Swapping residues in a minibinder against a PTS EIIA domain

The target is a PTS EIIA type-2 domain-containing protein from Lentisphaerota, possibly just one domain of it.

Target sequence: MFLYEIFSAGRIKLHVEAEEKDEVFDELITRLVGTDHAGRKDEFIKIIRERENIISTGFKDGIAIPHGRIDDLDGVVGVLGISDKGIEYGSLDNNPARIIFMFLSSKSRQDEHLAVLKRISRISDNADFRKDILLAKTPQSANKILKEYENKLF

Starting binder sequence: SEADEDERLRQMLSAVYLVADELLVDVYFALKEQGASEEVLEAVREIIQLLAAIFMEASRRIKERIERRQ

The two are predicted to dock like this:
């Protein structure tokens, strides 16, 4: 499964306004659920928060990856959030989160879940990717940046 | 080159950490569903936290080596 397909232009929110972790989940959830899962908003947030409560999903270099696995989901749903000022997230390196890859996958598909995590890790470790995605002006250009870097790295 | 190898090591370390972390979290949830005690669940959380600390220290050492080369 490709990141640029999971995080299509309609699944990208630029200029995230949230200032701390709980706010970012609330801000991004509508795009995460989309129209296909609109009635499951509270359920999806609960799964994200339960996972987050075990250990922070704030990684390093401004990257956060809120995620979880849920019943009755076909494939992976995701949203990419970009924060200009940074979000107080409790990341492992104590840097604010600026690039937020939020996703849910099926409980029955651990292989797909891990593959998505590994792809996010690989692309986000690239400093040029982090610079380019933070400067994206539209969701469409952000999605194009994802596609270009994913094709180059994989 | 040594710079290329350090970059590869950083990438491998991150991938290993994320996979190991996720597998341990899966263990945590499986034990919770099976009715494990709060003491057992907290012990698993402590292992998860220790893994994160080890990863951050290893990552810091590699980053310092890269920076000294500059």
């Amino acid at each position: 499964m490709f990141l640029y397909e999971i995080f299509s232009a309609g699944r990208i929110k630029l200029h995230v306004e949230a200032e701390e972790k709980d706010e970012v989940f609330d801000e991004l959830i509508t795009r995460l659920v989309g129209t296909d899962h609109a009635g499951r908003k509270d359920e999806f947030i609960k799964i994200i928060r339960e996972r987050e409560n075990i250990i922070s999903t704030g990684f390093k270099d401004g990257i956060a990856i809120p995620h979880g696995r849920i019943d009755d989901l076909d494939g992976v749903v995701g949203v990419l959030g970009i924060s200009d000022k940074g979000i107080e997230y409790g990341s492992l390196d104590n840097n604010p989160a600026r690039i937020i890859f939020m996703f849910l996958s099926s409980k029955s598909r651990q292989d797909e879940h891990l593959a998505v995590l590994k792809r996010i890790s690989r692309i986000s470790d690239n400093a040029d990717f982090r610079k380019d995605i933070l400067l994206a002006k539209t969701p469409q250009s952000a999605n194009k940046i994802l596609k270009e870097y994913e094709n180059k790295l994989f | 080159s040594e710079a290329d190898e350090d970059e590869r090591l950083r990438q491998m370390l991150s991938a290993v950490y994320l996979v190991a972390d996720e597998l341990l979290v899966d263990v945590y949830f499986a034990l919770k569903e099976q009715g494990a005690s709060e003491e057992v669940l907290e012990a698993v959380r402590e292992i998860i936290q220790l893994l994160a600390a080890i990863f951050m220290e290893a990552s810091r050492r590699i980053k310092e080596r890269i920076e000294r080369r500059q």

Every structure and effect on binding here was computed from a model's assessment of the predicted interface, and none was measured.

1. The binder swaps Arg10→Leu/Phe29→Trp/Phe55→Trp ranked worse than the start and were dropped. On the binder's first helix, Leu10 gave up arginine's salt bridge to the target's Asp125, while Trp29 kept the contact with target Ile54 and added Glu50. On the second helix, Trp55 still lay against the target's Phe59 and Lys60 but lost Leu92. The missing charge pair or the poorer fit of the larger ring could be responsible.

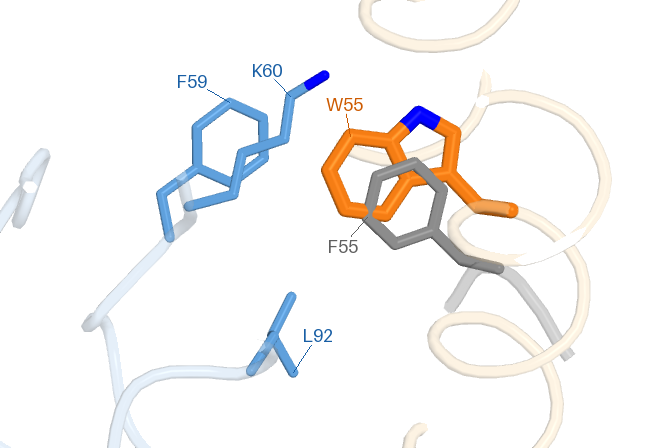
Phe55→Trp beside target Phe59, Lys60 and Leu92, with the old side chain gray, the new one orange and target residues blue. Each close-up shows one of several predicted models, with close polar atoms joined by dashes; the text goes by what most predictions agree on, which may be fewer bonds.

2. Asp21→Ser/Arg45→Gln ranked better and became the best design so far. Gln45, on the second helix, kept arginine's hydrogen bond to the target backbone at Ile54 and added one at Asn53, which suits an amide next to exposed backbone groups. Ser21, on the first helix, lost aspartate's salt bridge to target Arg51, so that pairing was apparently dispensable. The extra hydrogen bond is a plausible source of the gain, though neither swap was tested alone.

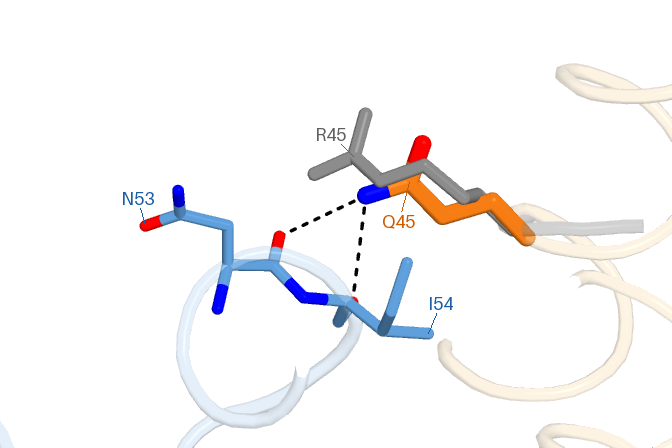
Arg45→Gln beside target Asn53 and Ile54.

3. With Tyr28→Asp/Gln49→Glu, the design ranked worse. The first-helix Tyr28 had rested against the target's Ile54, which the short aspartate hardly reached. Binder residue 49 only grazed target Ile55 either way, and binder Gln45 lost its bond to the Asn53 backbone. Replacing an aromatic cover with a charge probably suited this hydrophobic spot poorly.

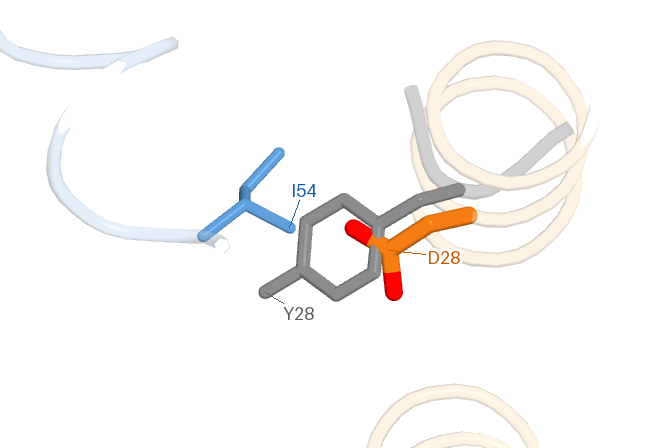
Tyr28→Asp beside target Ile54.

4. Glu22→Thr/Met56→Ile ranked about level with the best design so far and was not kept. Glu22, midway along the first helix, had a salt bridge to target Arg51, hydrogen bonds to His67 and His113, and contacts with Leu114 and Leu117. Threonine retained only Leu114. Ile56, on the second helix, preserved methionine's contacts with target Leu92 and Asp93, and binder Ala52 and Phe55 also gained contact with Leu92. That may have compensated, but the contacts do not really explain why so large a loss cost so little.

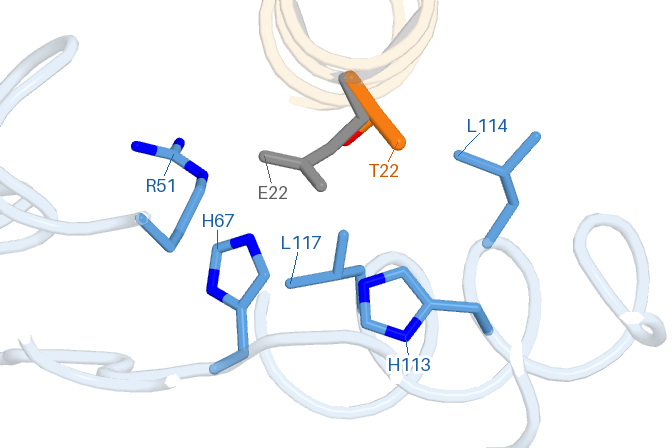
Glu22→Thr among target Arg51, His67, His113, Leu114 and Leu117.

5. Ser14→Tyr/Phe29→Leu/Gln45→Ser ranked worse. The first-helix Tyr14 reached beyond the target's Phe59 to Lys60 and Leu92, but binder Tyr17 and Phe55 both came off Phe59, as though the new ring had crowded them out. Leu29 held target Ile54 but lost Glu50, and Ser45 was apparently too short to make glutamine's backbone hydrogen bonds.

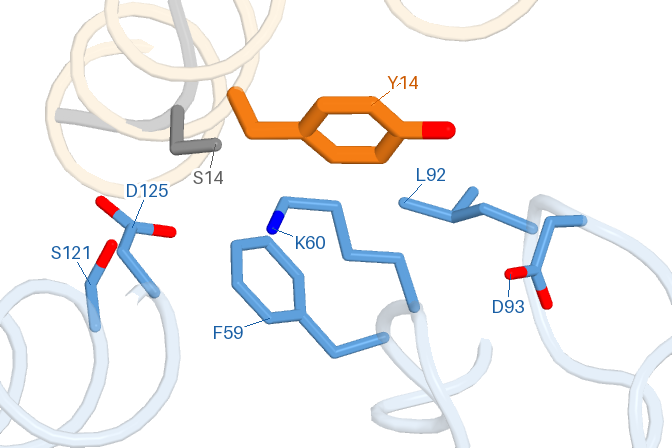
Ser14→Tyr with target Phe59, Lys60, Leu92, Asp93, Ser121 and Asp125.

6. Ser14→Ala/Tyr17→Arg ranked far worse. Tyr17, on the first helix, had covered both Phe59 and Leu92 of the target, whereas arginine met only Phe59. Ala14 lost serine's contact with Phe59, and binder Phe55 slipped off it too. A flexible, charged side chain is probably a poor substitute for a ring on this hydrophobic patch.

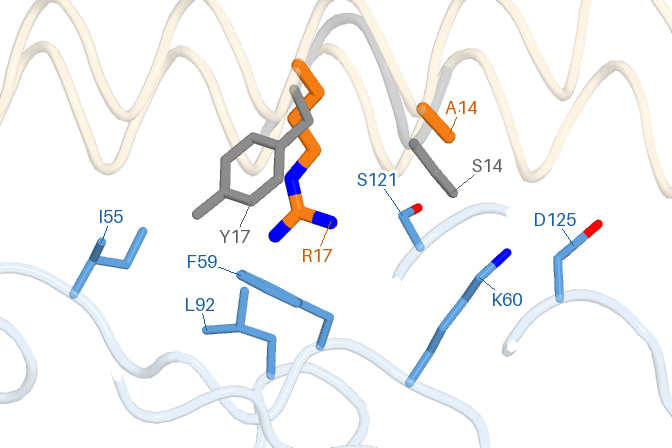
Tyr17→Arg/Ser14→Ala with target Ile55, Phe59, Lys60, Leu92, Ser121 and Asp125.

7. Arg10→Ala/Glu22→Arg/Asp26→Arg also ranked far worse. The model could not place this binder reliably, so only the old contacts are informative. Glu22 and Asp26, a turn apart on the first helix, had paired with the target's Arg51 and Arg69, and Arg10 with its Asp61. Reversing both acids would point positive charges at positive charges, a likely reason for the result.

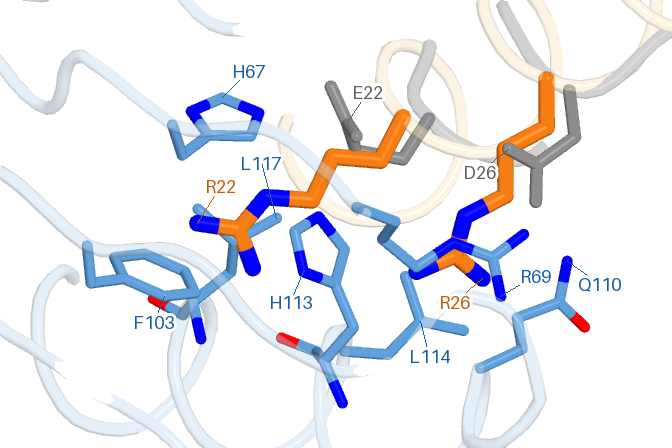
Glu22→Arg/Asp26→Arg laid onto the earlier design's pose, with target His67, Arg69, Phe103, Gln110, His113, Leu114 and Leu117.

8. Glu7→Ile/Ser14→Asn/Ala15→Asp ranked better, and all three first-helix swaps were carried forward in the new best design so far. Asn14 kept serine's contact with target Phe59 and added a hydrogen bond to Lys60. Where alanine had made no lasting contact, Asp15 lay against target Lys118 and formed a salt bridge with Arg122, a good match for that basic stretch of helix. Ile7 only brushed target Asp125, while binder Arg10 regained its salt bridge there. The new polar pairings probably helped, but their shares cannot be separated.

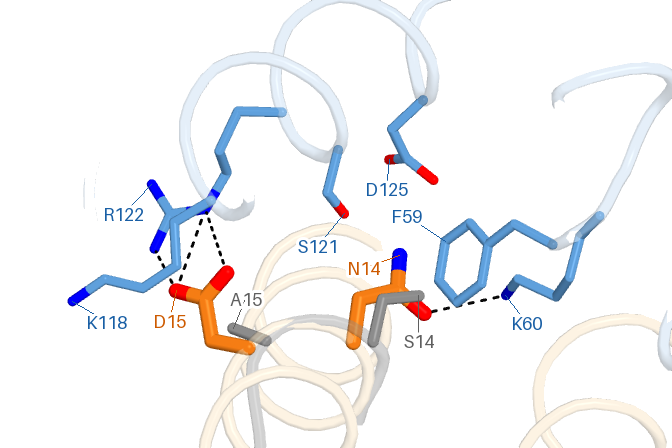
Ser14→Asn/Ala15→Asp with target Phe59, Lys60, Lys118, Ser121, Arg122 and Asp125.

9. Next, Gln11→Asp/Asn14→Leu ranked worse. Gln11, early in the first helix, had hydrogen-bonded to the target's Asp125, and aspartate put a negative charge beside that acid instead. Leu14 touched more of the target (Phe59, Ser121 and Arg122) but could not hydrogen-bond to Lys60. The added hydrophobic contact seemingly did not make up for the lost polar ones.

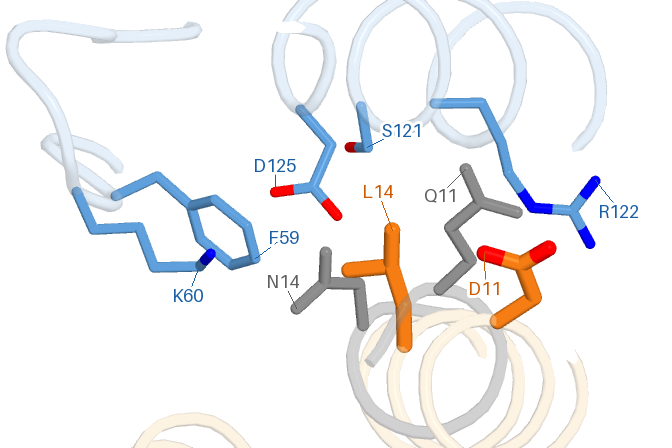
Asn14→Leu/Gln11→Asp with target Phe59, Lys60, Ser121, Arg122 and Asp125.

10. The pair Asn14→Glu/Asp26→Tyr ranked far worse. Glu14 gained a salt bridge to target Lys60 but also sat near the negative Asp125, so a neutral amide may fit better between these opposite charges. Tyr26 lost both the salt bridge to target Arg69 and the hydrogen bond to Gln110, and its ring supplied almost nothing in return.

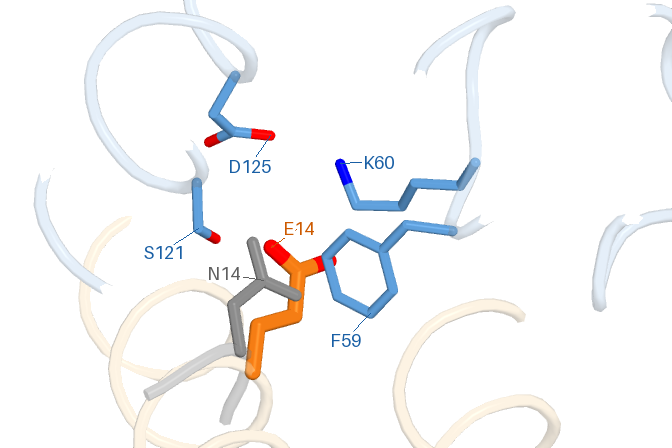
Asn14→Glu with target Phe59, Lys60, Ser121 and Asp125.

11. Tyr17→Ala/Gln45→Met ranked far worse as well. Alanine was too small to reach the target's Phe59 and Leu92, and binder Asn14 also lost Phe59. Met45 leaned on target Ile54 but had no amide for the backbone hydrogen bonds. Both helices lost an attachment, and the resemblance to round 6 suggests that Tyr17 mattered.

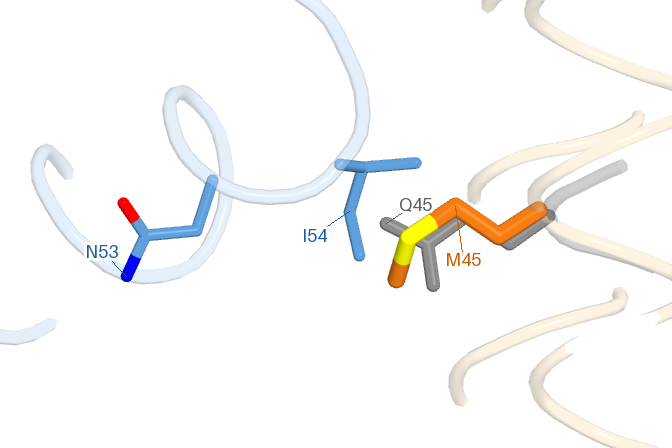
Gln45→Met beside target Asn53 and Ile54.

12. Arg10→Phe/Leu23→His ranked worse. Phe10 stayed against the target's Asp125 without arginine's salt bridge, and binder Phe55 lost target Lys60 and Leu92. On the first helix, His23 made a hydrogen bond to target Gln110, which leucine had scarcely reached. That gain apparently did not outweigh the losses, which included trading a charge pair for a ring beside an acid.

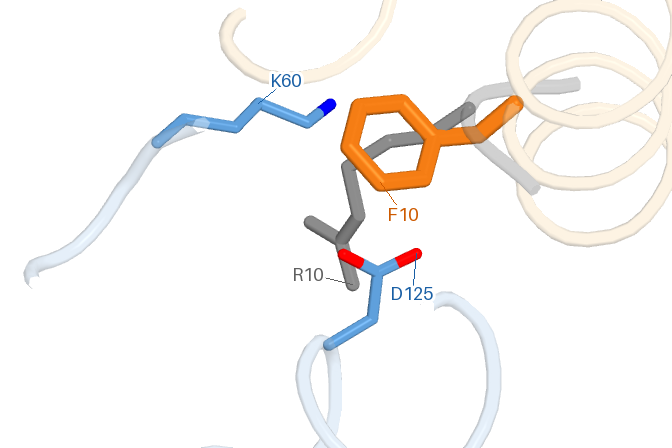
Arg10→Phe with target Lys60 and Asp125.

13. Gln11→Arg/Asp15→Trp left the ranking essentially unchanged and was not adopted. Arg11 turned the hydrogen bond with target Asp125 into a salt bridge, but brought its charge close to Arg122. Trp15 gave up the salt bridge to Arg122 and spread across the target's Leu114, Leu117 and Lys118. Gains and losses may have cancelled, which hints that position 15 can use either the charged or the hydrophobic part of that helix.

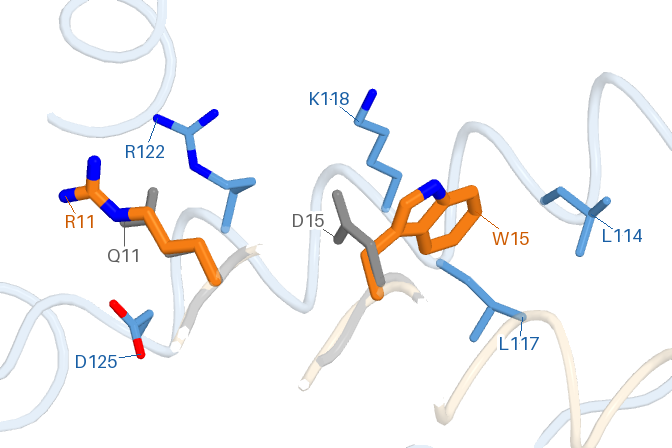
Asp15→Trp/Gln11→Arg with target Leu114, Leu117, Lys118, Arg122 and Asp125.

14. Gln11→Arg/Glu22→Thr/Ser59→Asn ranked worse. This time Arg11 sat by the target's Arg122 with no salt bridge to Asp125 to offset the repulsion. Thr22 again kept only target Leu114, and Asn59, on the second helix, touched target Lys60 without serine's hydrogen bond. The first two swaps had each appeared in a neutral round, so the cost could lie with Asn59 or with the accumulated polar losses.

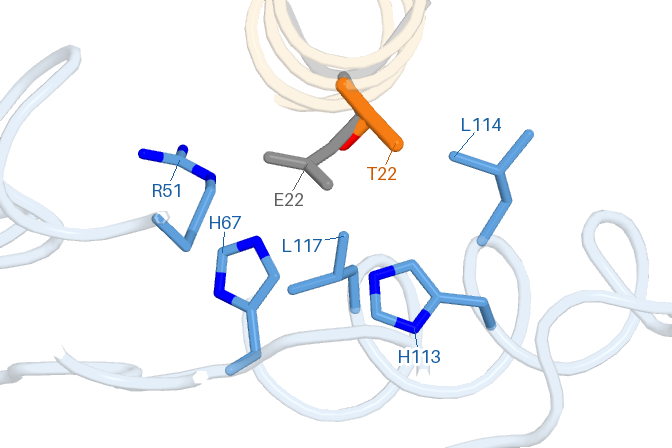
Glu22→Thr with target Arg51, His67, His113, Leu114 and Leu117.

15. With Leu18→Lys/Leu23→Ile, the design ranked far worse. The first-helix Leu18 had sat against the target's Phe59, whereas lysine met Ser121 instead, and binder Asn14 lost Phe59 too. Position 23 had little contact before or after. The likelier culprit was therefore Lys18, which put a charge into a hydrophobic part of the interface.

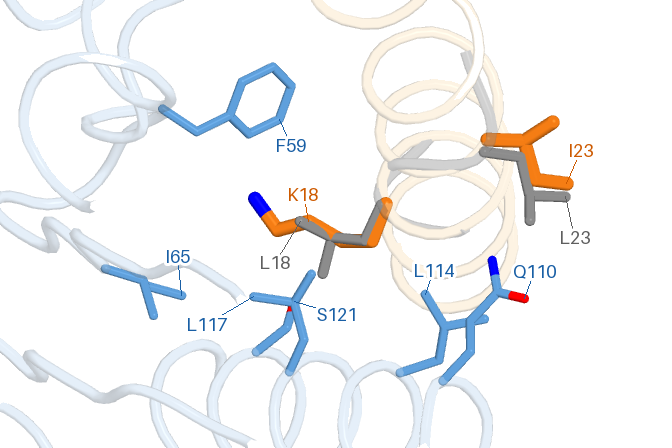
Leu18→Lys/Leu23→Ile with target Phe59, Ile65, Gln110, Leu114, Leu117 and Ser121.

16. Gln11→Arg/Asp26→Tyr/Met56→Leu ranked worse. Arg11 lost glutamine's hydrogen bond to target Asp125, and Leu56 kept target Leu92 and Asp93 but not Lys60. As in round 10, Tyr26 forfeited the bonds to the target's Arg69 and Gln110, strengthening the case for an acid at that position.

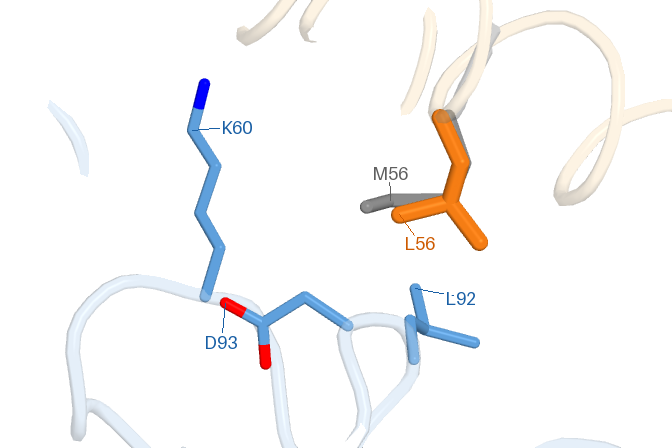
Met56→Leu beside target Lys60, Leu92 and Asp93.

17. The combination Gln11→Asn/Val19→Phe/Phe55→Arg ranked worse. The shorter Asn11 no longer bonded to target Asp125, while the first-helix Phe19 added target Leu114 to valine's contact with Lys118. Arg55 stayed on the target's Phe59 and hydrogen-bonded to its backbone, but left Lys60 and Leu92. Binder Asn14 and Ser59 lost their bonds to Lys60 as well, suggesting that phenylalanine had helped organize this corner.

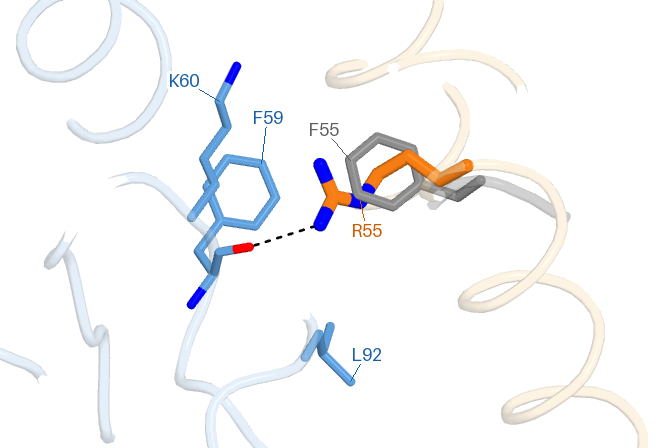
Phe55→Arg beside target Phe59, Lys60 and Leu92.

18. Tyr17→Lys/Leu18→Ser/Glu22→Asp ranked far worse. Lys17 lost target Leu92 and only skimmed Phe59, and Ser18 exchanged Phe59 for a hydrogen bond to target Ser121. Asp22 preserved glutamate's salt bridge and both histidine hydrogen bonds, though with less packing. Uncovering the hydrophobic patch thus seems the main problem.

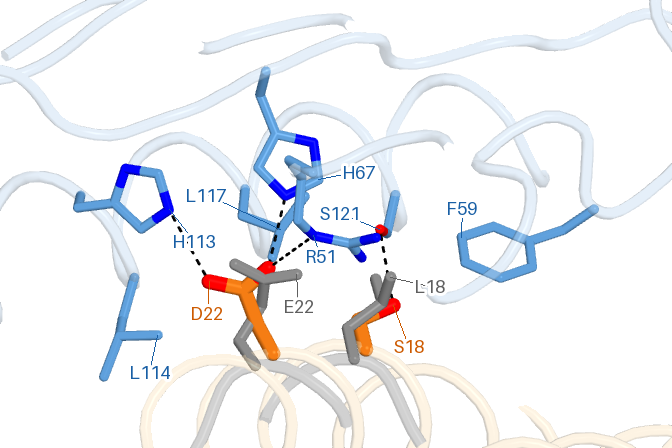
Glu22→Asp/Leu18→Ser with target Arg51, Phe59, His67, His113, Leu114, Leu117 and Ser121.

19. Phe29→Met/Ala52→Leu ranked worse. Met29 held target Ile54 and traded Glu50 for Arg51, while the second-helix Leu52 added target Leu92 to alanine's contact with Ile55. Elsewhere, binder Leu18 lost target Phe59, and Gln45 and Ser59 each lost a hydrogen bond. The bulkier residue at 52 may have shifted the binder enough to loosen those contacts.

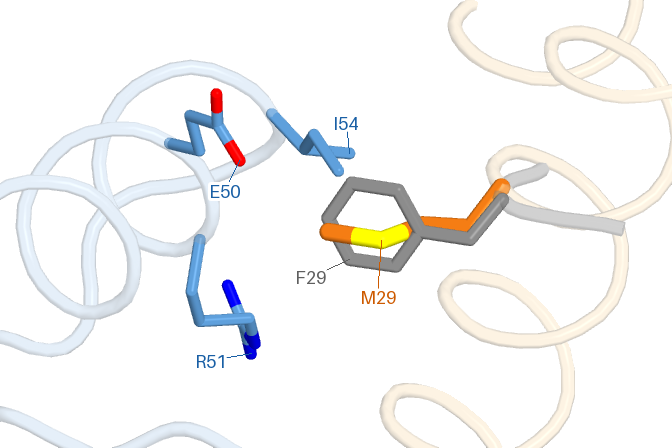
Phe29→Met beside target Glu50, Arg51 and Ile54.

The best design overall came from round 8 and carried Glu7→Ile/Ser14→Asn/Ala15→Asp/Asp21→Ser/Arg45→Gln. It ranked better than the start, with a confidently predicted interface.

Final binder sequence: SEADEDIRLRQMLNDVYLVASELLVDVYFALKEQGASEEVLEAVQEIIQLLAAIFMEASRRIKERIERRQ

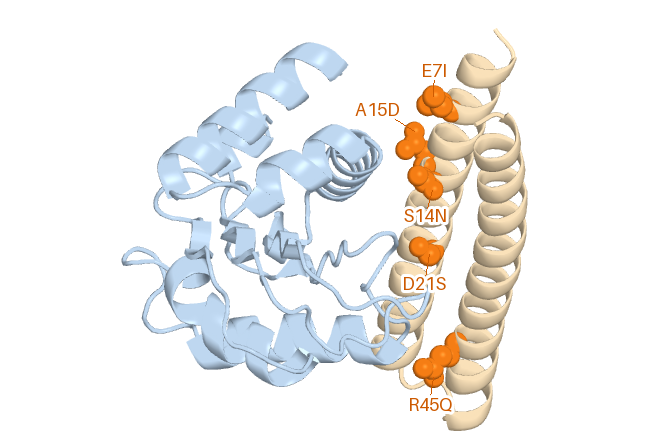
The whole final complex, with the target pale blue, the binder pale orange and side chains that differ from the start as orange spheres.

Since every round combined swaps, preferences at single positions remain inferences. Most clearly, the predictions favor hydrophobic cover for the target's Phe59 and Leu92, supplied by binder Tyr17, Leu18 and Phe55. Every variant with a small or charged residue at 17 or 18 ranked far worse. Around the target's Ile54 and Ile55, they favor aromatic rings at binder 28 and 29, a small residue at 52, and glutamine at 45 to bond with the backbone.

The predictions also favor matched polar partners: binder Asp26 for target Arg69 and Gln110, Arg10 and Gln11 for Asp125, and neutral Asn14 and Ser59 for Lys60. Binder Glu22 suits the target's Arg51 and histidines, and Asp15 suits its Arg122, although threonine at 22 and tryptophan at 15 were each tolerated in one combination. The things to avoid are positive charges at 22 and 26, acids at 11 and 14 near the target's Asp125, and extra bulk that gains a contact while dislodging its neighbors.